User: The target is a RelE/ParE family toxin from a type II toxin-antitoxin system in Petrotogaceae. Its site spans helices and strands, and the binder is an antibody Fv.

Target: MTLIYTKKLKKYIDKLSSSSKREDKITVAEIFRILDLLENKVYLLSYPYSKILSGYKYKSINLRELRIESNVPIRIFYFIKNNEVIVLFDYKIKKSRKLGDTVLNPIFQKMKNLIDEMEE

Starting binder: VH: QVQLVQSGAEVKKPGSSVKVSCKASGGSFNFHEISWVRQAPGQGLEYLGYIFPYRGTARYNQKFKGRVTITADKSTSTAYMELSSLRSEDTAVYYCARFDIGVIDDDGKDYWGQGTMVTVSS VL: DVVMTQSPLSLPVTLGQPASISCRSSQSLKSSTLGGPVYWFQQRPGQSPRRLIYKDSKRASGVPDRFSGSGSGTDFTLKISRVEAEDVGVYYCMQAAQSPPTFGQGTKLEIK

Folding the sequences together gives this model.
């Protein structure tokens, strides 16, 4: 499946990949490993590496997260459209144990906007 | 602003190899595809392949499989294209380019190197 | 690999008149979530190519609105509503639906 990114997410991953910090190198290596799995083996990618976020569904499309477990956990938000493309559109650096509706509602709105723009 | 600067022109004998460099400056490198395109004198554009520097993985046009190798050095923000077993029909201008095809909020910009003339003659 | 076939290969046009360039793919090219898979490039004499149209129909930065792209499936078209002297050059379609991307043969636009 083809991976497609927003500029925001691409810039973030690129920043990590250019960093000299050991934490950032470990994080980007894990991101690259999970992106390879997602691109080649998306149907095998499940918990703990990926999760469907229950209650966040729009036009039969589920909001999903990639779970990047490092010293500073990262969540990368994505959706799958038409079983053809995987759209990676946002991220959060997880500073608490849970991502609640206050964090997820704006991310879900961004997903809905992207889906509507793609259908125009 | 991203700039792509290529190595200078080369004259090569048949059967030898050439390695063309493409240095990126003024922006990010690691998470962007770098493409290689050539143009023989008086001919059209021909796609050779691309690399994703962050993975170090390359994809090639099947016409050139076995003769072309595309690599990247993230520490110098430089991509390389090596073409082996050179023939006279490989005489062309070789371009590196960045199209940003895999971006949903693409701003329509592309970036091309100035081109590198490779002449293959006896 | 997907083959892209352009028509015509040579296009002499009277200044101020419309021009149309067609590109046909060897396989149906489905629109992606980014829009269409077809790109158009312009190469002026002695210059590097530049992107003119991306995602079938979107004009690149700085491209005049007299240029438009359209099409779907296997058939794609670049149109110039009124040809100007600066439009002389070679135009290439390229598909990006399947790896690797592939170019058409080019269409040379000349002023009569």
């Amino acid at each position: 499946m083809t991976l497609i990114y927003t500029k925001k997410l691409k810039k973030y991953i690129d920043k990590l990949s250019s960093s000299s910090k050991r934490e950032d190198k470990i994080t980007v290596a894990e991101i690259f490993r999970i992106l390879d799995l997602l691109e080649n083996k998306v149907y095998l990618l499940s918990y703990p590496y990926s999760k469907i976020l229950s209650g966040y569904k729009y036009k039969s499309i589920n909001l999903r997260e990639l779970r990047i477990e490092s010293n500073v956990p990262i969540r990368i938000f994505y959706f799958i459209k038409n079983n053809e493309v995987i759209v990676l559109f946002d991220y959060k650096i997880k500073k608490s144990r849970k991502l609640g509706d206050t964090v997820l509602n704006p991310i879900f709105q961004k997903m809905k906007n992207l889906i509507d723009e793609m259908e125009e | 602003q991203v700039q792509l600067v290529q190595s200078g022109a080369e004259v090569k004998k048949p059967g030898s190899s050439v390695k063309v460099s493409c240095k990126a400056s003024g922006g990010s490198f690691n998470f962007h595809e770098i493409s290689w395109v050539r143009q023989a004198p008086g001919q059209g554009l021909e796609y050779l392949g691309y690399i994703f520097p962050y993975r170090g993985t390359a994809r090639y046009n099947q016409k050139f499989k076995g003769r072309v190798t595309i690599t990247a050095d993230k520490s110098t923000s430089t991509a390389y294209m090596e073409l082996s077993s050179l023939r006279s029909e490989d005489t062309a201008v070789y371009y590196c380019a960045r199209f940003d095809i895999g971006v949903i909020d693409d701003d329509g910009k592309d970036y091309w190197g100035q081109g590198t003339m490779v002449t293959v003659s006896s | 690999d997907v083959v892209m076939t352009q028509s015509p290969l040579s296009l002499p046009v009277t200044l101020g008149q419309p021009a149309s360039i067609s590109c046909r793919s060897s396989q149906s090219l489905k629109s992606s979530t980014l829009g269409g898979p077809v790109y158009w490039f312009q190469q002026r004499p002695g210059q590097s190519p530049r992107r003119l149209i991306y995602k079938d129909s979107k004009r690149a930065s700085g491209v005049p609105d007299r240029f438009s792209g359209s099409g779907s499936g296997t058939d794609f078209t670049l149109k110039i509503s009124r040809v100007e002297a600066e439009d002389v050059g070679v135009y290439y379609c390229m598909q990006a639906a399947q790896s690797p991307p592939t170019f058409g043969q080019g269409t040379k636009l000349e002023i009569k």

How should I read the results?

Model: None of these binders has been made or assayed; structures and binding effects alike are predictions. H: and L: mark the binder's heavy and light chains, and unprefixed residues belong to the target. Numbering is sequential along each chain.

User: What verdict would you give leucine in place of H:Asn30?

Model: Unfavourable; predicted binding goes down. In CDR-H1, the asparagine hydrogen-bonds to Ser17 and, through its backbone, to Asp14. Leucine trades these bonds for contact with Phe32, and neighbouring H:Phe31 loses its hold on Asp14. The new packing apparently cannot cover those losses, so the starting design stays.

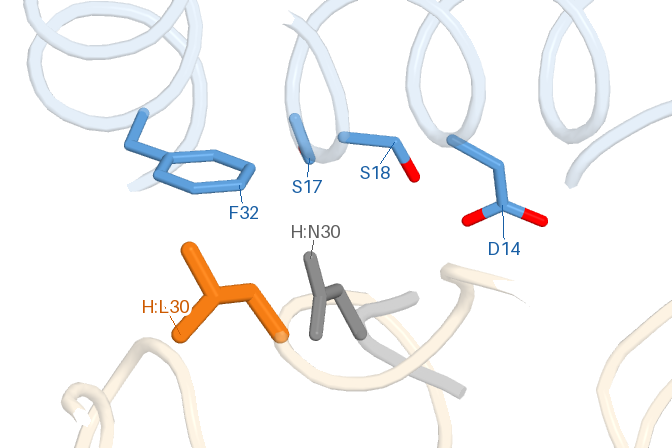
Leucine in place of H:Asn30 near Asp14, Ser17 and Phe32, with the old side chain gray, the new one orange and target residues blue. In every panel, a dashed line is a polar contact in that particular model; the text counts only contacts that most of the models share.

User: Does the binder bind better with phenylalanine in place of both H:Tyr54 and H:Gly102?

Model: Yes, it is predicted to bind better. In CDR-H2, H:Phe54 rests against Phe32 as the tyrosine does, so that contact needs no hydroxyl. In CDR-H3, H:Phe102 keeps glycine's backbone hydrogen bond with Tyr5 and adds packing against Thr2. H:Glu33 and H:Asp100 also gain salt bridges to Lys10. Either edit could be responsible, and both carry forward.

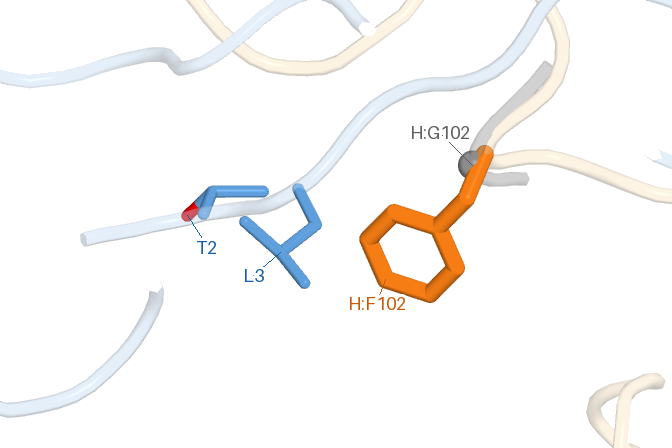
Phenylalanine in place of H:Gly102, with Thr2 and Leu3.

User: Does glutamine in place of H:Phe52 give better affinity than the best design so far has?

Model: Yes, better predicted affinity. This CDR-H2 phenylalanine has no stable target contact, and glutamine only grazes Tyr5. The benefit probably comes through its neighbours: H:Phe54 reaches Ile13, H:Arg55 meets Phe32, and H:Arg59 forms a salt bridge with Glu39, although H:Ser28 lets go of Asp14. The glutamine is kept.

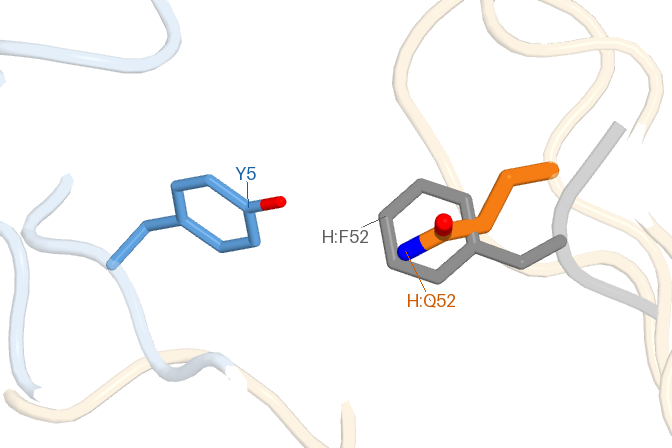
Glutamine in place of H:Phe52, with Tyr5.

User: How would tryptophan in place of H:Arg55 change the interaction?

Model: It likely wouldn't change its predicted strength. This CDR-H2 arginine forms salt bridges with Asp36 and Glu39 and leans on Phe32. Tryptophan gives up the bridges, and H:Arg59 loses its own, but the large ring covers both Phe32 and Leu35. Hydrophobic contact seems to offset the lost charge pairing. Arginine stays.

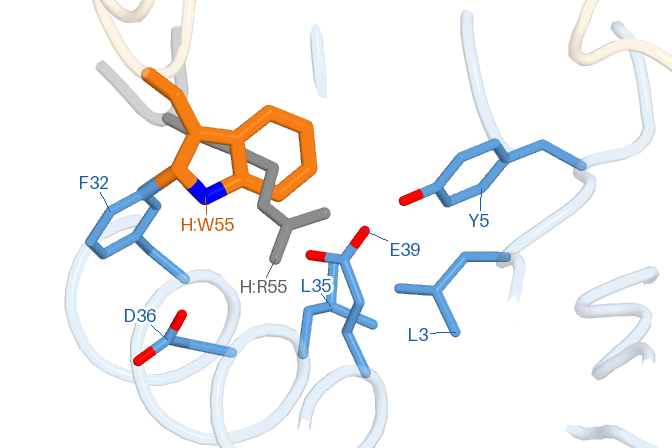
Tryptophan in place of H:Arg55, with Phe32, Leu35, Asp36 and Glu39.

User: Would aspartate in place of H:Asn30, with asparagine in place of H:His32, count as affinity-maturing?

Model: Yes, the pair is predicted to mature affinity. By this round H:Asn30 has no lasting contact, whereas aspartate lies against Phe32. The histidine only brushes Lys10, while the asparagine's amide hydrogen-bonds to it. Elsewhere in CDR-H1, H:Ser28 regains Asp14, and H:Phe31 gains Phe32 but loses its backbone bond to Lys10. The loop may fit better overall, though neither edit can be credited alone. Both carry forward.

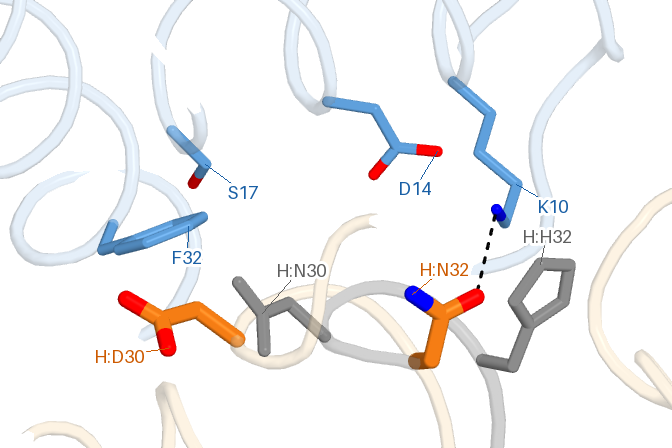
Aspartate in place of H:Asn30 and asparagine in place of H:His32, with Lys10, Asp14, Ser17 and Phe32.

User: Would I regret ordering tyrosine in place of H:Asp100 together with leucine in place of L:Ser32?

Model: No, modelled binding improves. In CDR-H3, the aspartate now makes only glancing contact with Lys10, while tyrosine packs against it; an aromatic ring suits lysine's long hydrocarbon stem. In CDR-L1, serine skims Ile4 and Val85, and leucine skims Glu84, Val85 and Met118. H:Asn32 switches from Lys10 to Asp14, H:Ser28 bonds to Ser17, and H:Arg98 no longer sits close to Lys10. Better packing and less repulsion could both contribute, and the edits are kept together.

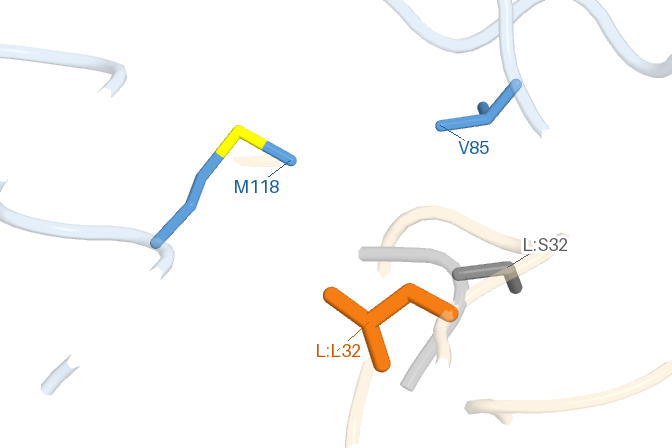
Leucine in place of L:Ser32, with Val85 and Met118.

User: What is your verdict on proline in place of H:Phe102?

Model: Strongly unfavourable; predicted binding falls sharply. Proline retains the packing and backbone bond with Tyr5 but loses Thr2. H:Val103 also leaves Tyr5, and two CDR-H1 hydrogen bonds to Asp14 disappear. Proline's constrained ring may distort a loop that has to lie along the target's strand. Phenylalanine stays.

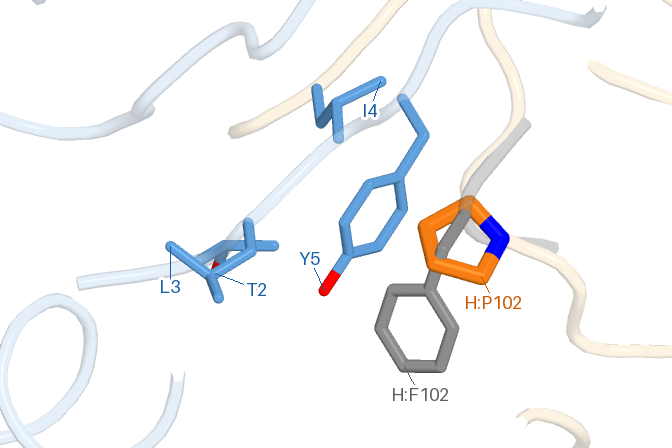
Proline in place of H:Phe102, with Thr2, Leu3, Ile4 and Tyr5.

User: Is binding better with proline in place of H:Phe102 plus arginine in place of L:Gly35?

Model: No, it is predicted to be far worse. Proline again holds Tyr5 and loses Thr2. In CDR-L1, glycine lightly touches Ile4, while arginine finds no consistent partner. Since proline alone causes a large drop, it is the likely cause here, and arginine's own effect is unclear. Neither is kept.

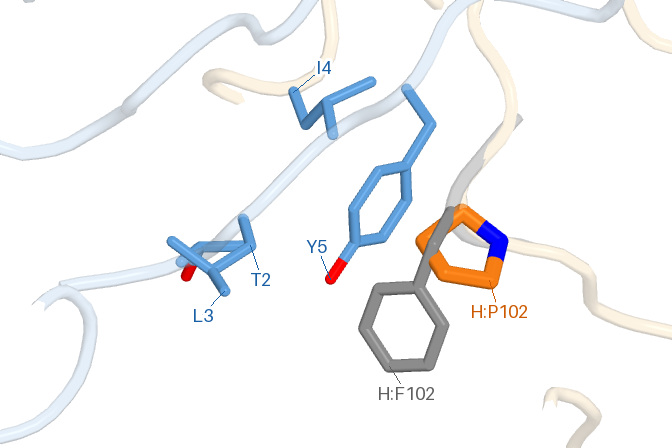
Proline in place of H:Phe102, beside the target's Thr2 through Tyr5.

User: Does proline in place of H:Glu33 give better affinity than the best design so far?

Model: No, poorer computed affinity. This CDR-H1 glutamate has no steady partner on the target at this stage, and proline just reaches Tyr5. The losses lie elsewhere: H:Ser28's backbone bond to Asp14, H:Ile104's contact with Leu114 and L:Ser31's bond to Glu84. That suggests an indirect effect on how the loops sit. Glutamate stays.

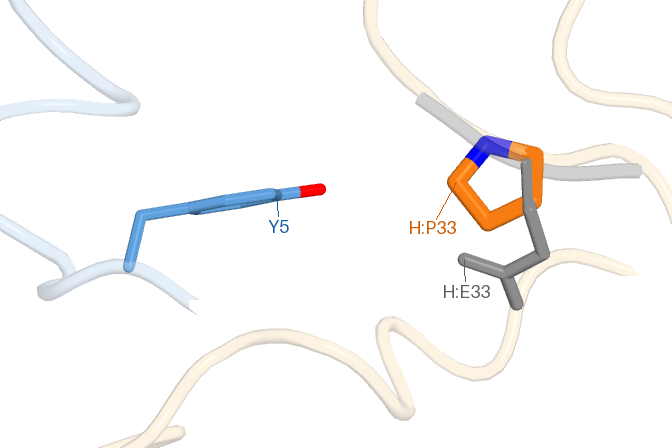
Proline in place of H:Glu33, with Tyr5.

User: How would glutamate in place of H:Arg55 change the interaction?

Model: It would be expected to weaken it. Arginine packs against Glu39 and forms a salt bridge with it; glutamate puts a negative charge beside that same acid. Because uncharged tryptophan is tolerated in an earlier round, repulsion is a likelier explanation than the missing bridge alone. The edit is dropped.

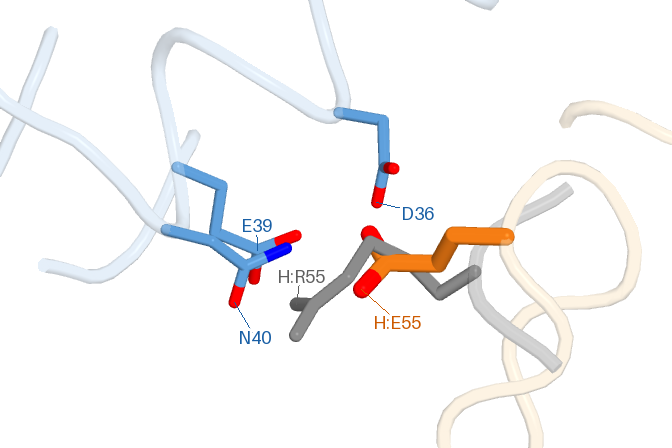
Glutamate in place of H:Arg55, with Asp36, Glu39 and Asn40.

User: Would leucine in place of H:Phe99, with proline in place of H:Phe102, be affinity-maturing?

Model: No, the pair severely erodes predicted affinity. Neither H:Phe99 nor its replacement in CDR-H3 steadily engages the target. Proline keeps Tyr5 and picks up Ile4, but Thr2 is lost again, as is H:Ile104's packing against Tyr5. Proline probably accounts for much of the drop, and neither edit carries forward.

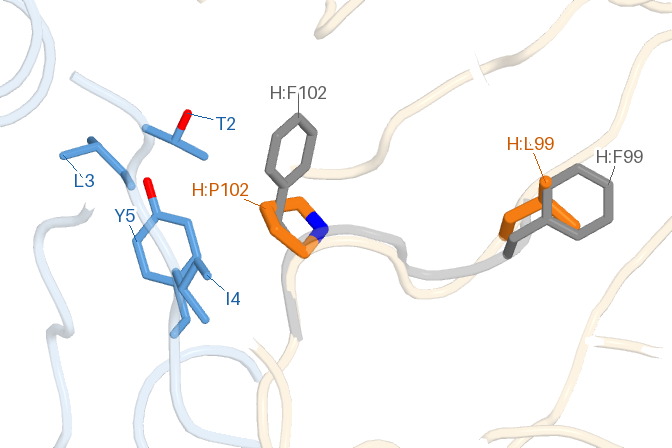
Leucine in place of H:Phe99 and proline in place of H:Phe102, with Thr2 through Tyr5.

User: Would I regret ordering tyrosine in place of H:Ser28 with aspartate in place of H:Phe54?

Model: Probably; modelled binding gets much worse. In CDR-H1, serine's hydrogen bonds to Asp14 and Ser17 give way to a faint touch of tyrosine on Asp14. Aspartate keeps phenylalanine's contact with Phe32, but loses Leu35 and brings a like charge near Asp14. The binder shifts, and H:Phe31 comes off Tyr5 and Ile13. Either edit could plausibly do harm, and both are discarded.

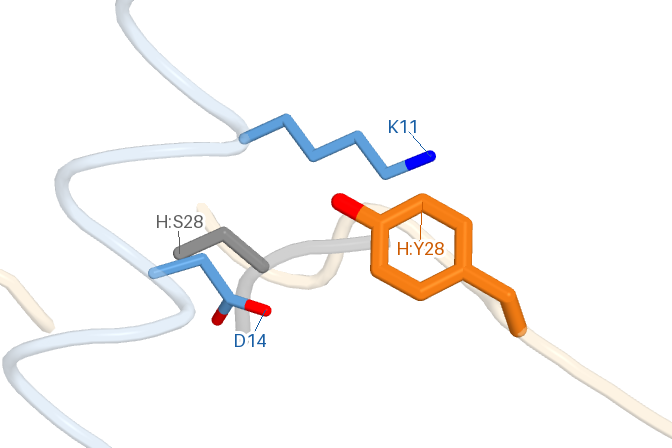
Tyrosine in place of H:Ser28, with Lys11 and Asp14 and the old binder overlaid on the new pose.

User: What verdict would you give leucine in place of L:Thr33 with aspartate in place of L:Leu34?

Model: Unfavourable; computed binding goes down. Both original CDR-L1 residues sit loosely by Thr2 and Ile4. The new leucine settles against Ile4 and Met118, but the aspartate lands near negatively charged Glu117. H:Ile104 also loses Leu114, and L:Ser31 loses Glu84. Repulsion may outweigh the added packing, though this round cannot separate the edits. Neither is kept.

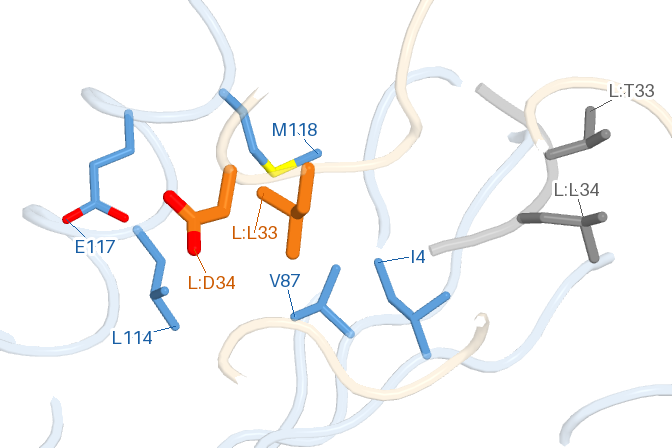
Leucine in place of L:Thr33 and aspartate in place of L:Leu34, with Ile4, Glu117 and Met118 and the old binder overlaid on the new pose.

User: Does the binder bind better with lysine in place of H:Asp30?

Model: No, it is predicted to bind about the same. Both side chains lie against Phe32, so the sign of the charge seems to matter little here. Aspartate stays.

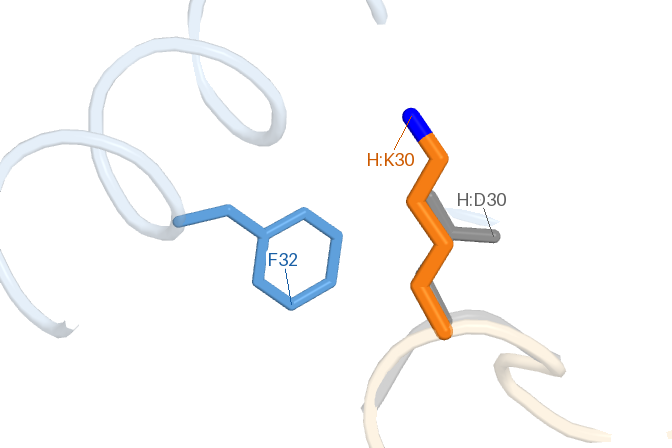
Lysine in place of H:Asp30, with Phe32.

User: Which design is best overall?

Model: The one from round six, with far better predicted binding than the start and a confidently modelled interface. It carries H:Asp30, H:Asn32, H:Gln52, H:Phe54, H:Tyr100, H:Phe102 and L:Leu32.

Final binder: VH: QVQLVQSGAEVKKPGSSVKVSCKASGGSFDFNEISWVRQAPGQGLEYLGYIQPFRGTARYNQKFKGRVTITADKSTSTAYMELSSLRSEDTAVYYCARFYIFVIDDDGKDYWGQGTMVTVSS VL: DVVMTQSPLSLPVTLGQPASISCRSSQSLKSLTLGGPVYWFQQRPGQSPRRLIYKDSKRASGVPDRFSGSGSGTDFTLKISRVEAEDVGVYYCMQAAQSPPTFGQGTKLEIK

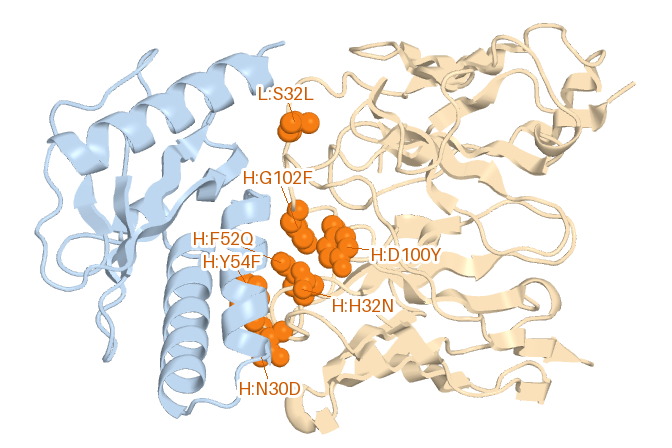
The whole final complex, with the target pale blue, the binder pale orange and side chains that differ from the start as orange spheres.

User: What does this target want from a binder?

Model: The predictions favour aromatic side chains on its hydrophobic helical patch: H:Phe31 and H:Phe54 share Phe32 and Leu35, with H:Phe31 also reaching Tyr5, Lys10 and Ile13. Along the strand, they favour hydrophobic CDR-H3 residues, with H:Phe102 and H:Ile104 bonding backbone to backbone with Tyr5 and H:Val103 packing between them. H:Asp105 bonds to Lys7's backbone, and H:Tyr100 covers Lys10.

Around that core, small polar residues supply hydrogen bonds: H:Ser28 to Asp14 and Ser17, H:Asn32 to Asp14, and L:Ser31 to Glu84. H:Gln52 appears to help indirectly. H:Arg55 pairs with Glu39, though tryptophan does about as well, and H:Asp30 tolerates charge reversal. The predictions argue against proline in place of H:Phe102 or H:Glu33, against an acid facing Glu39 and, less certainly because those edits come in pairs, against acids beside Asp14 or Glu117.